Q: What chemical problem does this site pose?

A: The target, a helix-turn-helix transcriptional regulator from a Chloroflexota bacterium, mixes charged, polar and greasy side chains on its surface. A binder must cover the greasy parts while replacing the hydrogen bonds that polar groups make with water. Every structure and outcome here is computed, and none is measured.

Q: The sequences are these.

Target: MGSACYEASSCKPRSGGTPVGPGSRPAAPSEALTSSALSPSAGVAVGSLTPREIEVLVLVARGLTTPEIAAELVISRRTVHAHLRSIYPKLGVTSRVGATRYAVLHGLV

Starting 68-residue minibinder: MARLRRLHRRLKREIRRMSLSREEAEDRFEDGTFELAMQMGLPDESAFSKRQKRYLRAMKRDLAALAQ

Predicted starting complex, target first:
């Protein structure tokens, strides 16, 4: 009844117990960005935002001012604000500070 | 109306302290009115009352005159 041999140190089956043939690391955190058609892959944490709205939000979070965003997207400042009017209610924020916090917390930047 | 007056006073102070250009002043006016509308539960500035819109037009003109 003293099966102590089982816990001793002589018992070390080093190789037989590891059937690792396939080098199983397929869970690459890579990405599934294959569908560039702006499918659901754009819905990381903002599934209700369009791809354009996501572009605007990211630029806000990066610290670009309204005129800088307008220049980057080749649109007017009025159009930038129109996008923000659609974006802000969807995020539940009322300012660029709130939008930036949202983007950071959700990993969009 | 008190919120519009407060916004006006705040923006005048910022323009003077920072010597904002006309473009910078207009940008802050647009951002401020946008944020105010959102705080009041309005979709945009077109939803302000006629009295509020008149005040905002006067404010925009005043801020532009103050800026460089």
């Amino acid at each position: 009844m003293g099966s102590a041999c089982y816990e001793a140190s002589s018992c070390k089956p080093r190789s037989g117990g590891t059937p690792v043939g396939p080098g199983s690391r397929p869970a690459a955190p890579s990405e599934a960005l294959t569908s560039s058609a702006l499918s659901p892959s754009a819905g990381v944490a903002v599934g209700s935002l369009t791809p354009r709205e996501i572009e605007v939000l990211v630029l806000v979070a990066r610290g670009l001012t309204t005129p800088e965003i307008a220049a980057e997207l080749v649109i007017s400042r009025r159009t930038v604000h129109a996008h923000l009017r659609s974006i802000y209610p969807k995020l539940g924020v009322t300012s660029r500070v709130g939008a930036t916090r949202y983007a950071v917390l959700h990993g969009l930047v | 109306m008190a919120r519009l007056r407060r916004l006006h006073r705040r923006l005048k102070r910022e323009i003077r302290r920072m010597s904002l250009s006309r473009e910078e002043a207009e940008d802050r006016f647009e951002d401020g009115t946008f944020e105010l509308a959102m705080q009041m539960g309005l979709p945009d500035e077109s939803a302000f009352s006629k009295r509020q819109k008149r005040y905002l037009r006067a404010m925009k003109r005043d801020l532009a005159a103050l800026a460089q």

How does the binder sit at the outset?

A: The calculation cannot place it reliably, so no contacts can be assigned.

Q: What about a binder with aspartate in place of Glu30, arginine in place of Asp31 and tryptophan in place of Glu35, all in its second helix, plus alanine in place of Pro43 in the following loop?

A: This mutant is expected to be a weaker binder than the start. Its placement is also uncertain, so contacts offer no explanation.

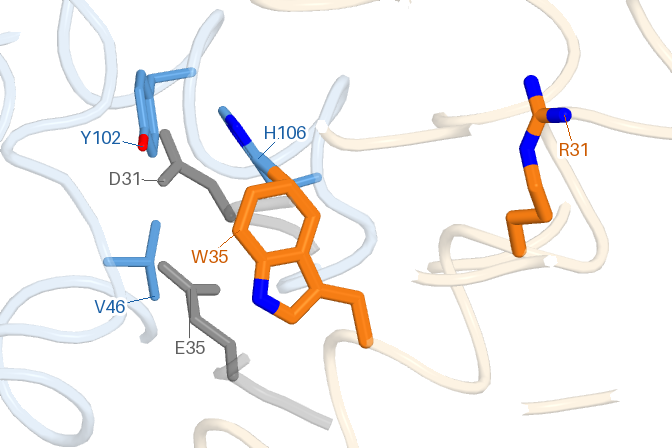
Binder edits to Trp35 and Arg31, with old side chains gray, new ones orange, and target Val46, Tyr102 and His106 blue. Dashes in these pictures mark polar contacts in a single prediction; the text counts only contacts that most of the models share.

Q: And leucine in place of Glu35 alone?

A: The calculation disfavors it. Trading this charge for a greasy side chain yields no dependable pose.

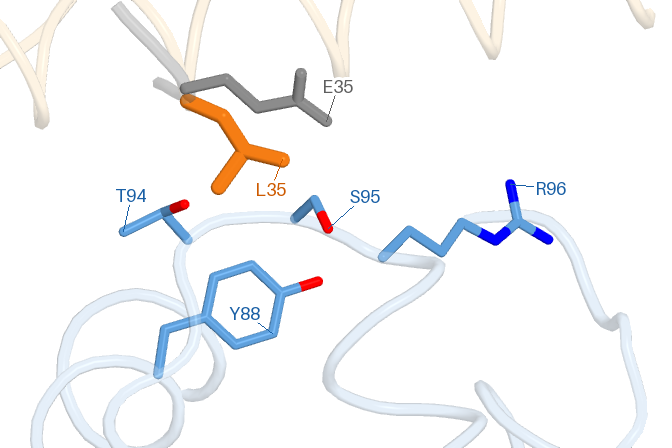
The edit to Leu35, with target Tyr88, Thr94, Ser95 and Arg96.

Q: Valine in place of Phe34, in the same helix?

A: That is predicted to weaken binding. Valine offers less surface and suits helices less well, but without a settled pose the cause is unknown.

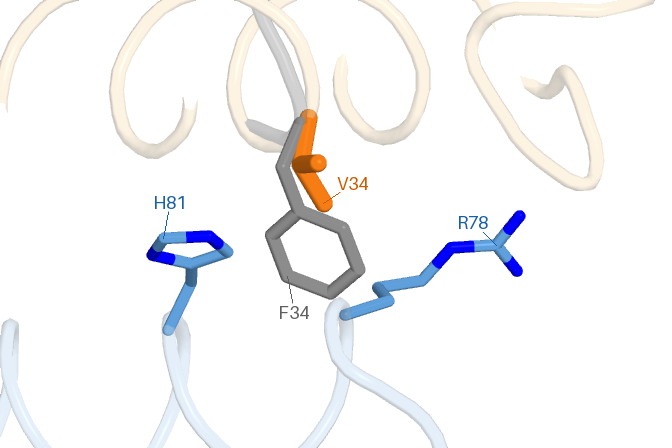
The edit to Val34, with target Arg78 and His81.

Q: Suppose that valine comes with histidine in place of Glu35 and serine in place of Met38, a turn further along?

A: The combination is predicted to be damaging. It removes two large hydrophobic side chains, and the binder remains unplaced.

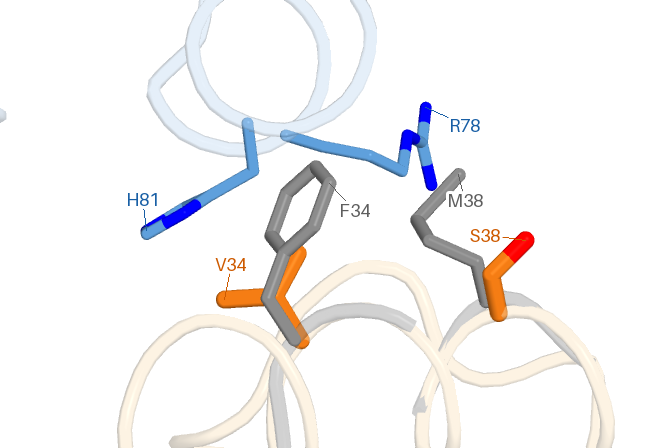
Edits to Val34 and Ser38, with target Arg78 and His81.

Q: Glutamate in place of Asp27, glycine in place of Glu30 and leucine in place of Phe34?

A: This mutant is disfavored too. Glycine may loosen the second helix, though no trustworthy contacts support an explanation.

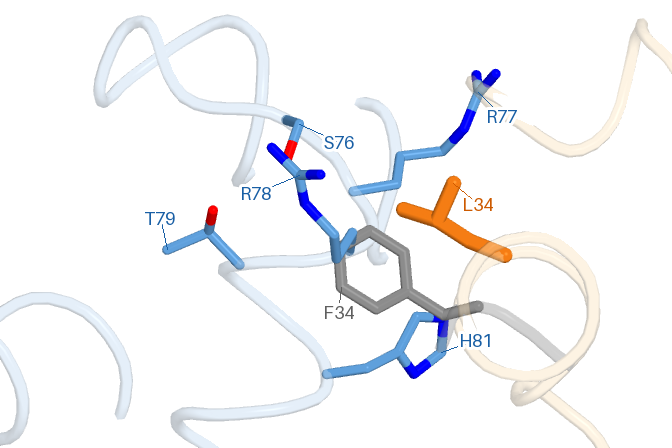
The edit to Leu34, with target Arg77, Arg78 and His81.

Q: Tyrosine in place of Asp44, in the loop?

A: Weaker binding is predicted, and the added ring leaves the docking unresolved.

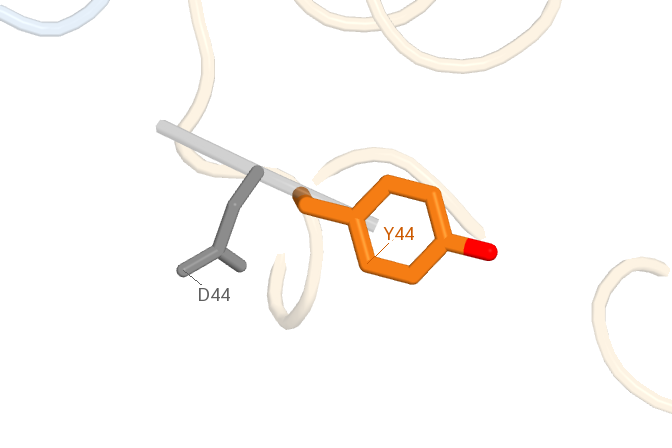
The edit to Tyr44, with no target residue near enough to draw.

Q: Isoleucine in place of Glu26, aspartate in place of Glu30, valine in place of Glu35 and threonine in place of Asp44?

A: The calculation disfavors this set, which sheds negative charge without settling the pose. The start is still the best design so far.

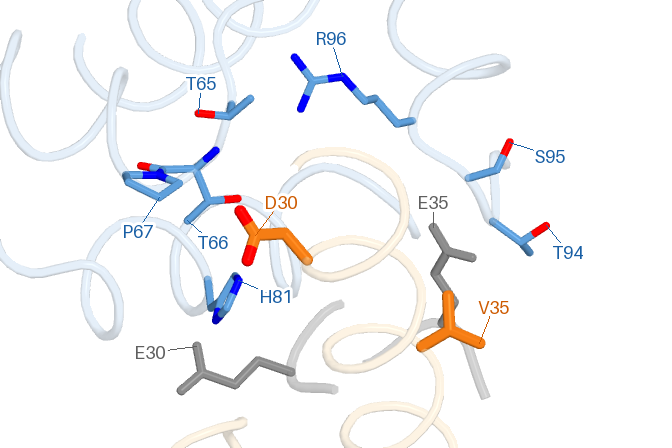
Edits to Val35 and Asp30, with target Thr66, His81 and Arg96.

Q: Phenylalanine in place of Asp31, with two loop edits, glycine in place of Ser19 and serine in place of Asp44?

A: The modelled interface improves, and all three carry forward in the best design so far. A credible pose appears, with Phe31 against the target's Leu84 and Tyr88. Neither loop residue makes lasting contact. Covering that hydrophobic patch plausibly helps, although no edit is isolated.

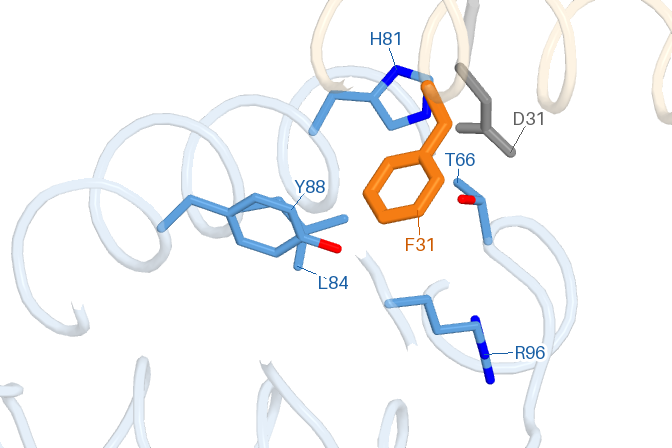
The edit to Phe31, with target Leu84 and Tyr88.

Q: From there, asparagine in place of Asp27, alanine in place of Glu30, valine in place of Phe31 and glutamine in place of Glu35?

A: Binding is predicted to weaken greatly, and the pose becomes unreliable. The three acids had paired with the target: Asp27 in a salt bridge with Arg77, Glu30 in a hydrogen bond to His81, and Glu35 in bonds to Tyr88 and the Arg96 backbone. Neutralizing them while shrinking Phe31 probably removes too much.

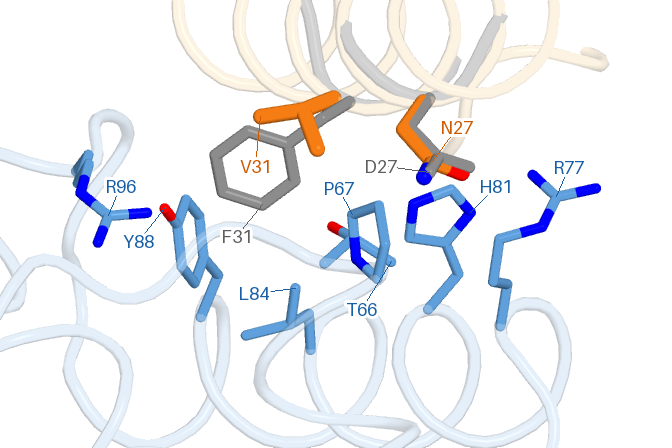
Edits to Asn27 and Val31, with target Arg77, Leu84 and Tyr88.

Q: Aspartate in place of Glu30, tyrosine in place of Phe34 and arginine in place of Gln39, also in the second helix?

A: The modelled interface deteriorates sharply, leaving no clear placement. Phe34 had rested on the target's Leu84, Arg85 and Tyr88, where a hydroxyl may fit poorly. Gln39 had bonded to the backbone of target Thr94, and a shorter acid at 30 might miss target His81.

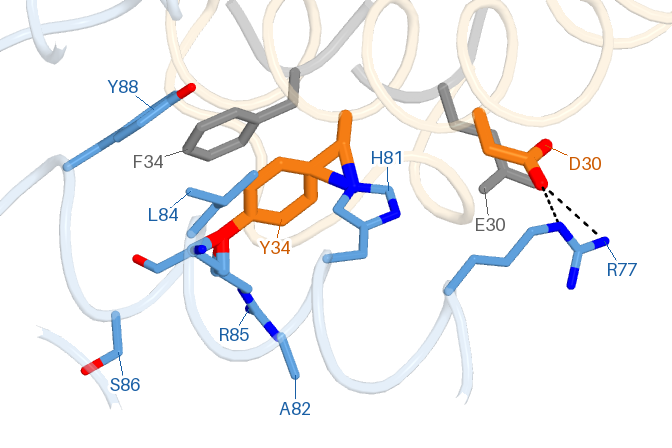
Edits to Tyr34 and Asp30, with target His81, Leu84, Arg85 and Tyr88.

Q: Histidine in place of Glu26, tryptophan in place of Asp27, tyrosine in place of Phe31 and lysine in place of Met38?

A: A much weaker binder is expected, with its docking uncertain. Glu26 had no regular partner, but Asp27's salt bridge is forfeited. Lysine also brings positive charge toward an arginine-rich surface, where Met38 had touched target Thr94.

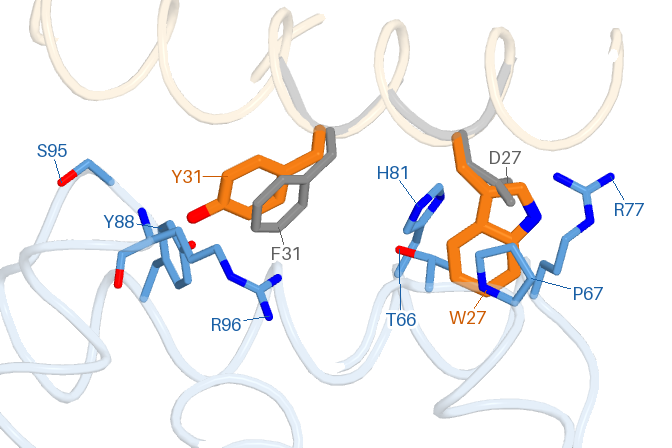
Edits to Trp27 and Tyr31, with target Arg77, Tyr88 and Arg96.

Q: Valine in place of both Glu26 and Phe31, lysine in place of Glu35, and leucine in place of Glu45 in the loop?

A: This is predicted to be very damaging, and no firm pose survives. Leucine cannot keep Glu45's salt bridge to target Arg85, and lysine puts a positive charge where Glu35 had met target Arg96. Either could contribute.

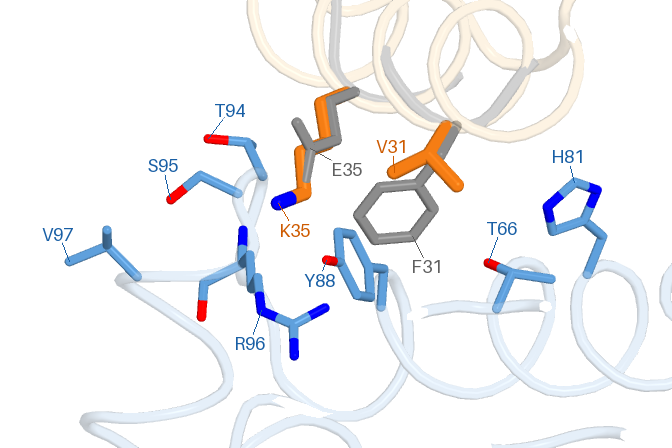
Edits to Val31 and Lys35, with target Tyr88 and Arg96.

Q: Serine in place of Ala37, in the second helix?

A: This edit is predicted to strengthen binding greatly and joins the best design so far. Alanine had no consistent contact, whereas serine's hydroxyl hydrogen-bonds to target Arg85. The pose also shifts: binder Glu23 and Asp27 lose their salt bridges to target Arg77, Asp27 reaches target Thr65 and Arg96, and Phe31 gains contact with Arg96. The benefit may come from both the bond and the repositioning.

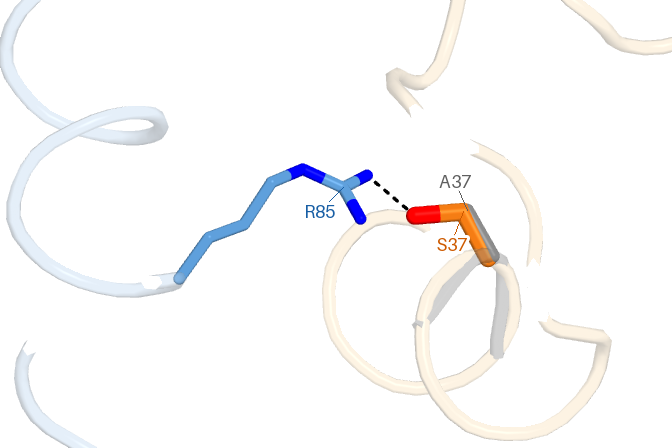
The edit to Ser37, with target Arg85.

Q: Tyrosine in place of both Glu30 and Met38, with tryptophan in place of Glu45?

A: The calculation strongly disfavors this mutant and cannot dock it convincingly. Met38 had nestled against the target's Arg85, Tyr88 and Pro89, Glu30 against Thr66 and His81, and Glu45 had bonded to His81 and Arg85. Bulky rings may crowd these places, and two acids are lost.

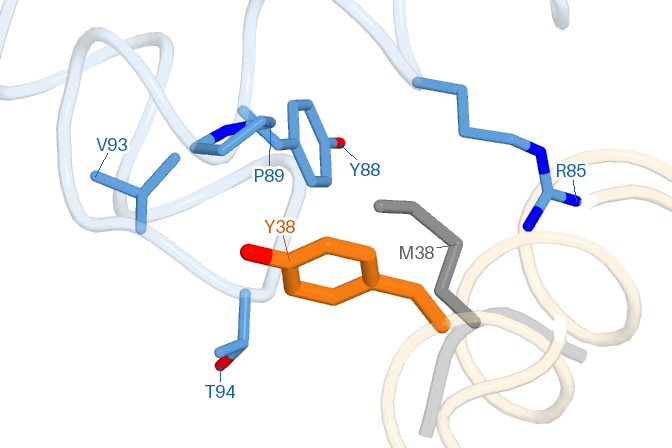
The edit to Tyr38, with target Arg85, Tyr88 and Pro89.

Q: Alanine in place of Asp27, aspartate in place of both Phe31 and Glu35, and glutamate in place of Gln52 in the third helix?

A: The set is predicted to be highly advantageous and becomes the best design so far. Phe31 had leaned on the target's Leu84 and Arg96. Asp31 instead forms a salt bridge with Arg96 and hydrogen-bonds to the side chain and backbone of target Thr66. Ala27 gives up its predecessor's bridge to Arg96 and lies against target Thr65 and Pro67. Asp35 keeps the glutamate's contacts, Gln39 regains target Thr94, and position 52 stays out of contact.

Aspartate at 31 restores the starting residue, so its value seems to depend on the surrounding edits and pose. No single edit can take the credit.

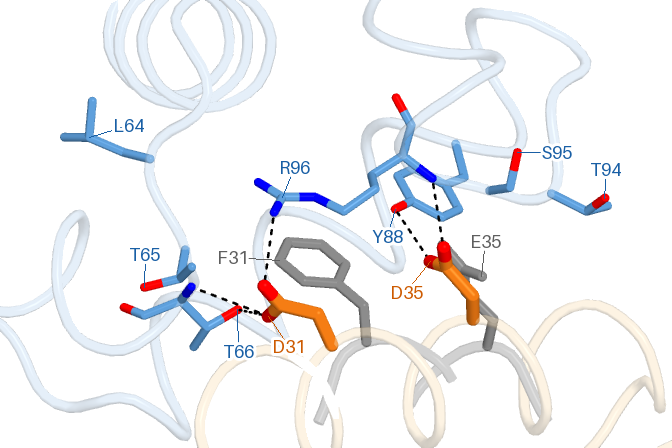
Edits to Asp35 and Asp31, with target Thr66, Tyr88 and Arg96.

Q: Glutamate in place of Ala27, glycine in place of Glu30, glutamine in place of Pro43 and alanine in place of Glu45?

A: Much weaker binding is expected, with no secure pose. Glu30 and Glu45 had both bonded to target His81, and Glu30 had bridged to target Arg77, so their removal is a likely cause. Pro43 had only grazed target Arg85.

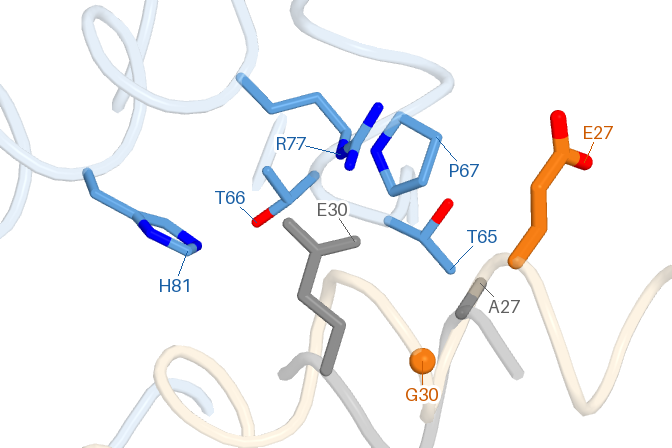
Edits to Glu27 and Gly30, with target Thr65, Pro67, Arg77 and His81.

Q: Leucine in place of Ala27, aspartate in place of Glu30, methionine in place of Phe34 and asparagine in place of Ser44?

A: The modelled interface deteriorates badly and the placement becomes doubtful. Methionine may not replace Phe34's broad contact with the target's His81, Leu84, Arg85 and Tyr88. Leucine could crowd alanine's spot, and aspartate has less reach. Ser44 had scarcely met the target.

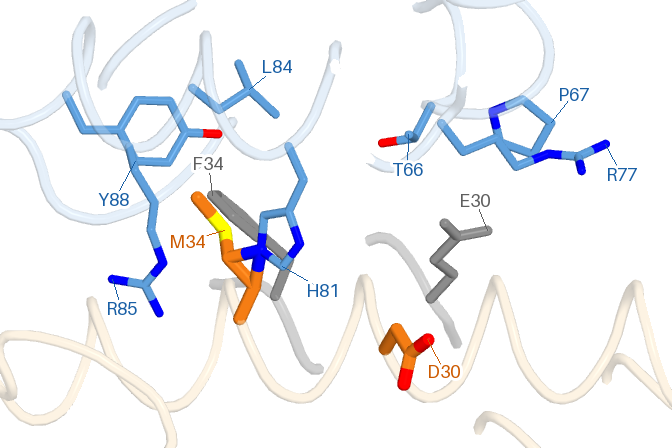
Edits to Met34 and Asp30, with target His81, Leu84, Arg85 and Tyr88.

Q: Glutamate in place of Asp35, alanine in place of Ser37, and arginine in place of Lys60 in the third helix?

A: This is predicted to weaken binding greatly, though the binder still docks. Ala37 loses the bond to target Arg85. Glu35 gains a salt bridge to target Arg96 but lets go of target Tyr88, while binder Glu30 and Asp31 lose some packing. Position 60 stays out of contact. Given serine's earlier effect alone, its loss probably matters.

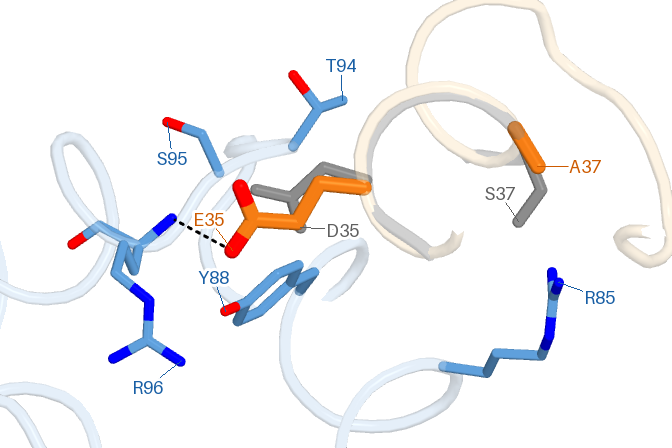
Edits to Glu35 and Ala37, with target Arg85, Tyr88 and Arg96.

Q: Glutamine in place of Glu30, tyrosine in place of Phe34, phenylalanine in place of Asp35 and leucine in place of Pro43?

A: The calculation heavily disfavors this mutant, leaving its pose undetermined. Phenylalanine cannot make Asp35's hydrogen bonds to the target's Tyr88 and Arg96 backbone, and glutamine cannot form Glu30's salt bridge. Their effects cannot be separated from the other edits.

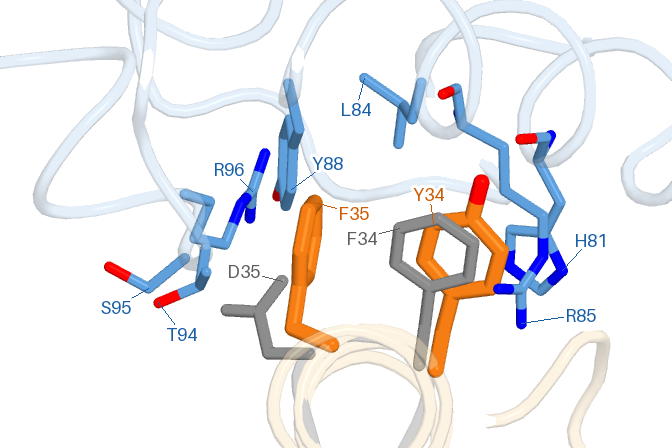
Edits to Phe35 and Tyr34, with target Leu84, Tyr88 and Arg96.

Q: Which design is best overall?

A: It differs from the start by Gly19, Ala27, Asp35, Ser37, Ser44 and Glu52, and is expected to be a far stronger binder, with a confidently modelled interface.

Its sequence: MARLRRLHRRLKREIRRMGLSREEAEARFEDGTFDLSMQMGLPSESAFSKREKRYLRAMKRDLAALAQ

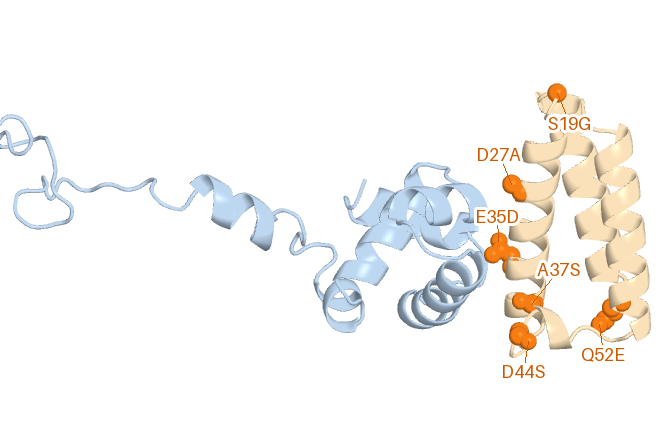
The final complex, target pale blue and binder pale orange, with side chains that differ from the start as orange spheres.

Q: What does this target want from a binder?

A: The predictions favor a helix with a hydrophobic center and polar flanks. Binder Phe34 and Met38 cover the target's Leu84, Arg85, Tyr88 and Pro89, while small Ala27 fits against Thr65 and Pro67. Acids surround that center: Glu30 for target Arg77 and His81, Asp31 for Thr66 and Arg96, Asp35 for Tyr88 and the Arg96 backbone, and Glu45 in the loop for His81. Ser37's hydroxyl and the Leu42 backbone bond to target Arg85, and Gln39 to the backbone of target Thr94.

The predictions disfavor removing those acids, replacing Phe34, or adding bulk or positive charge along this face. Most of that evidence comes from combined edits, so the small hydroxyl at position 37 is the best-isolated preference.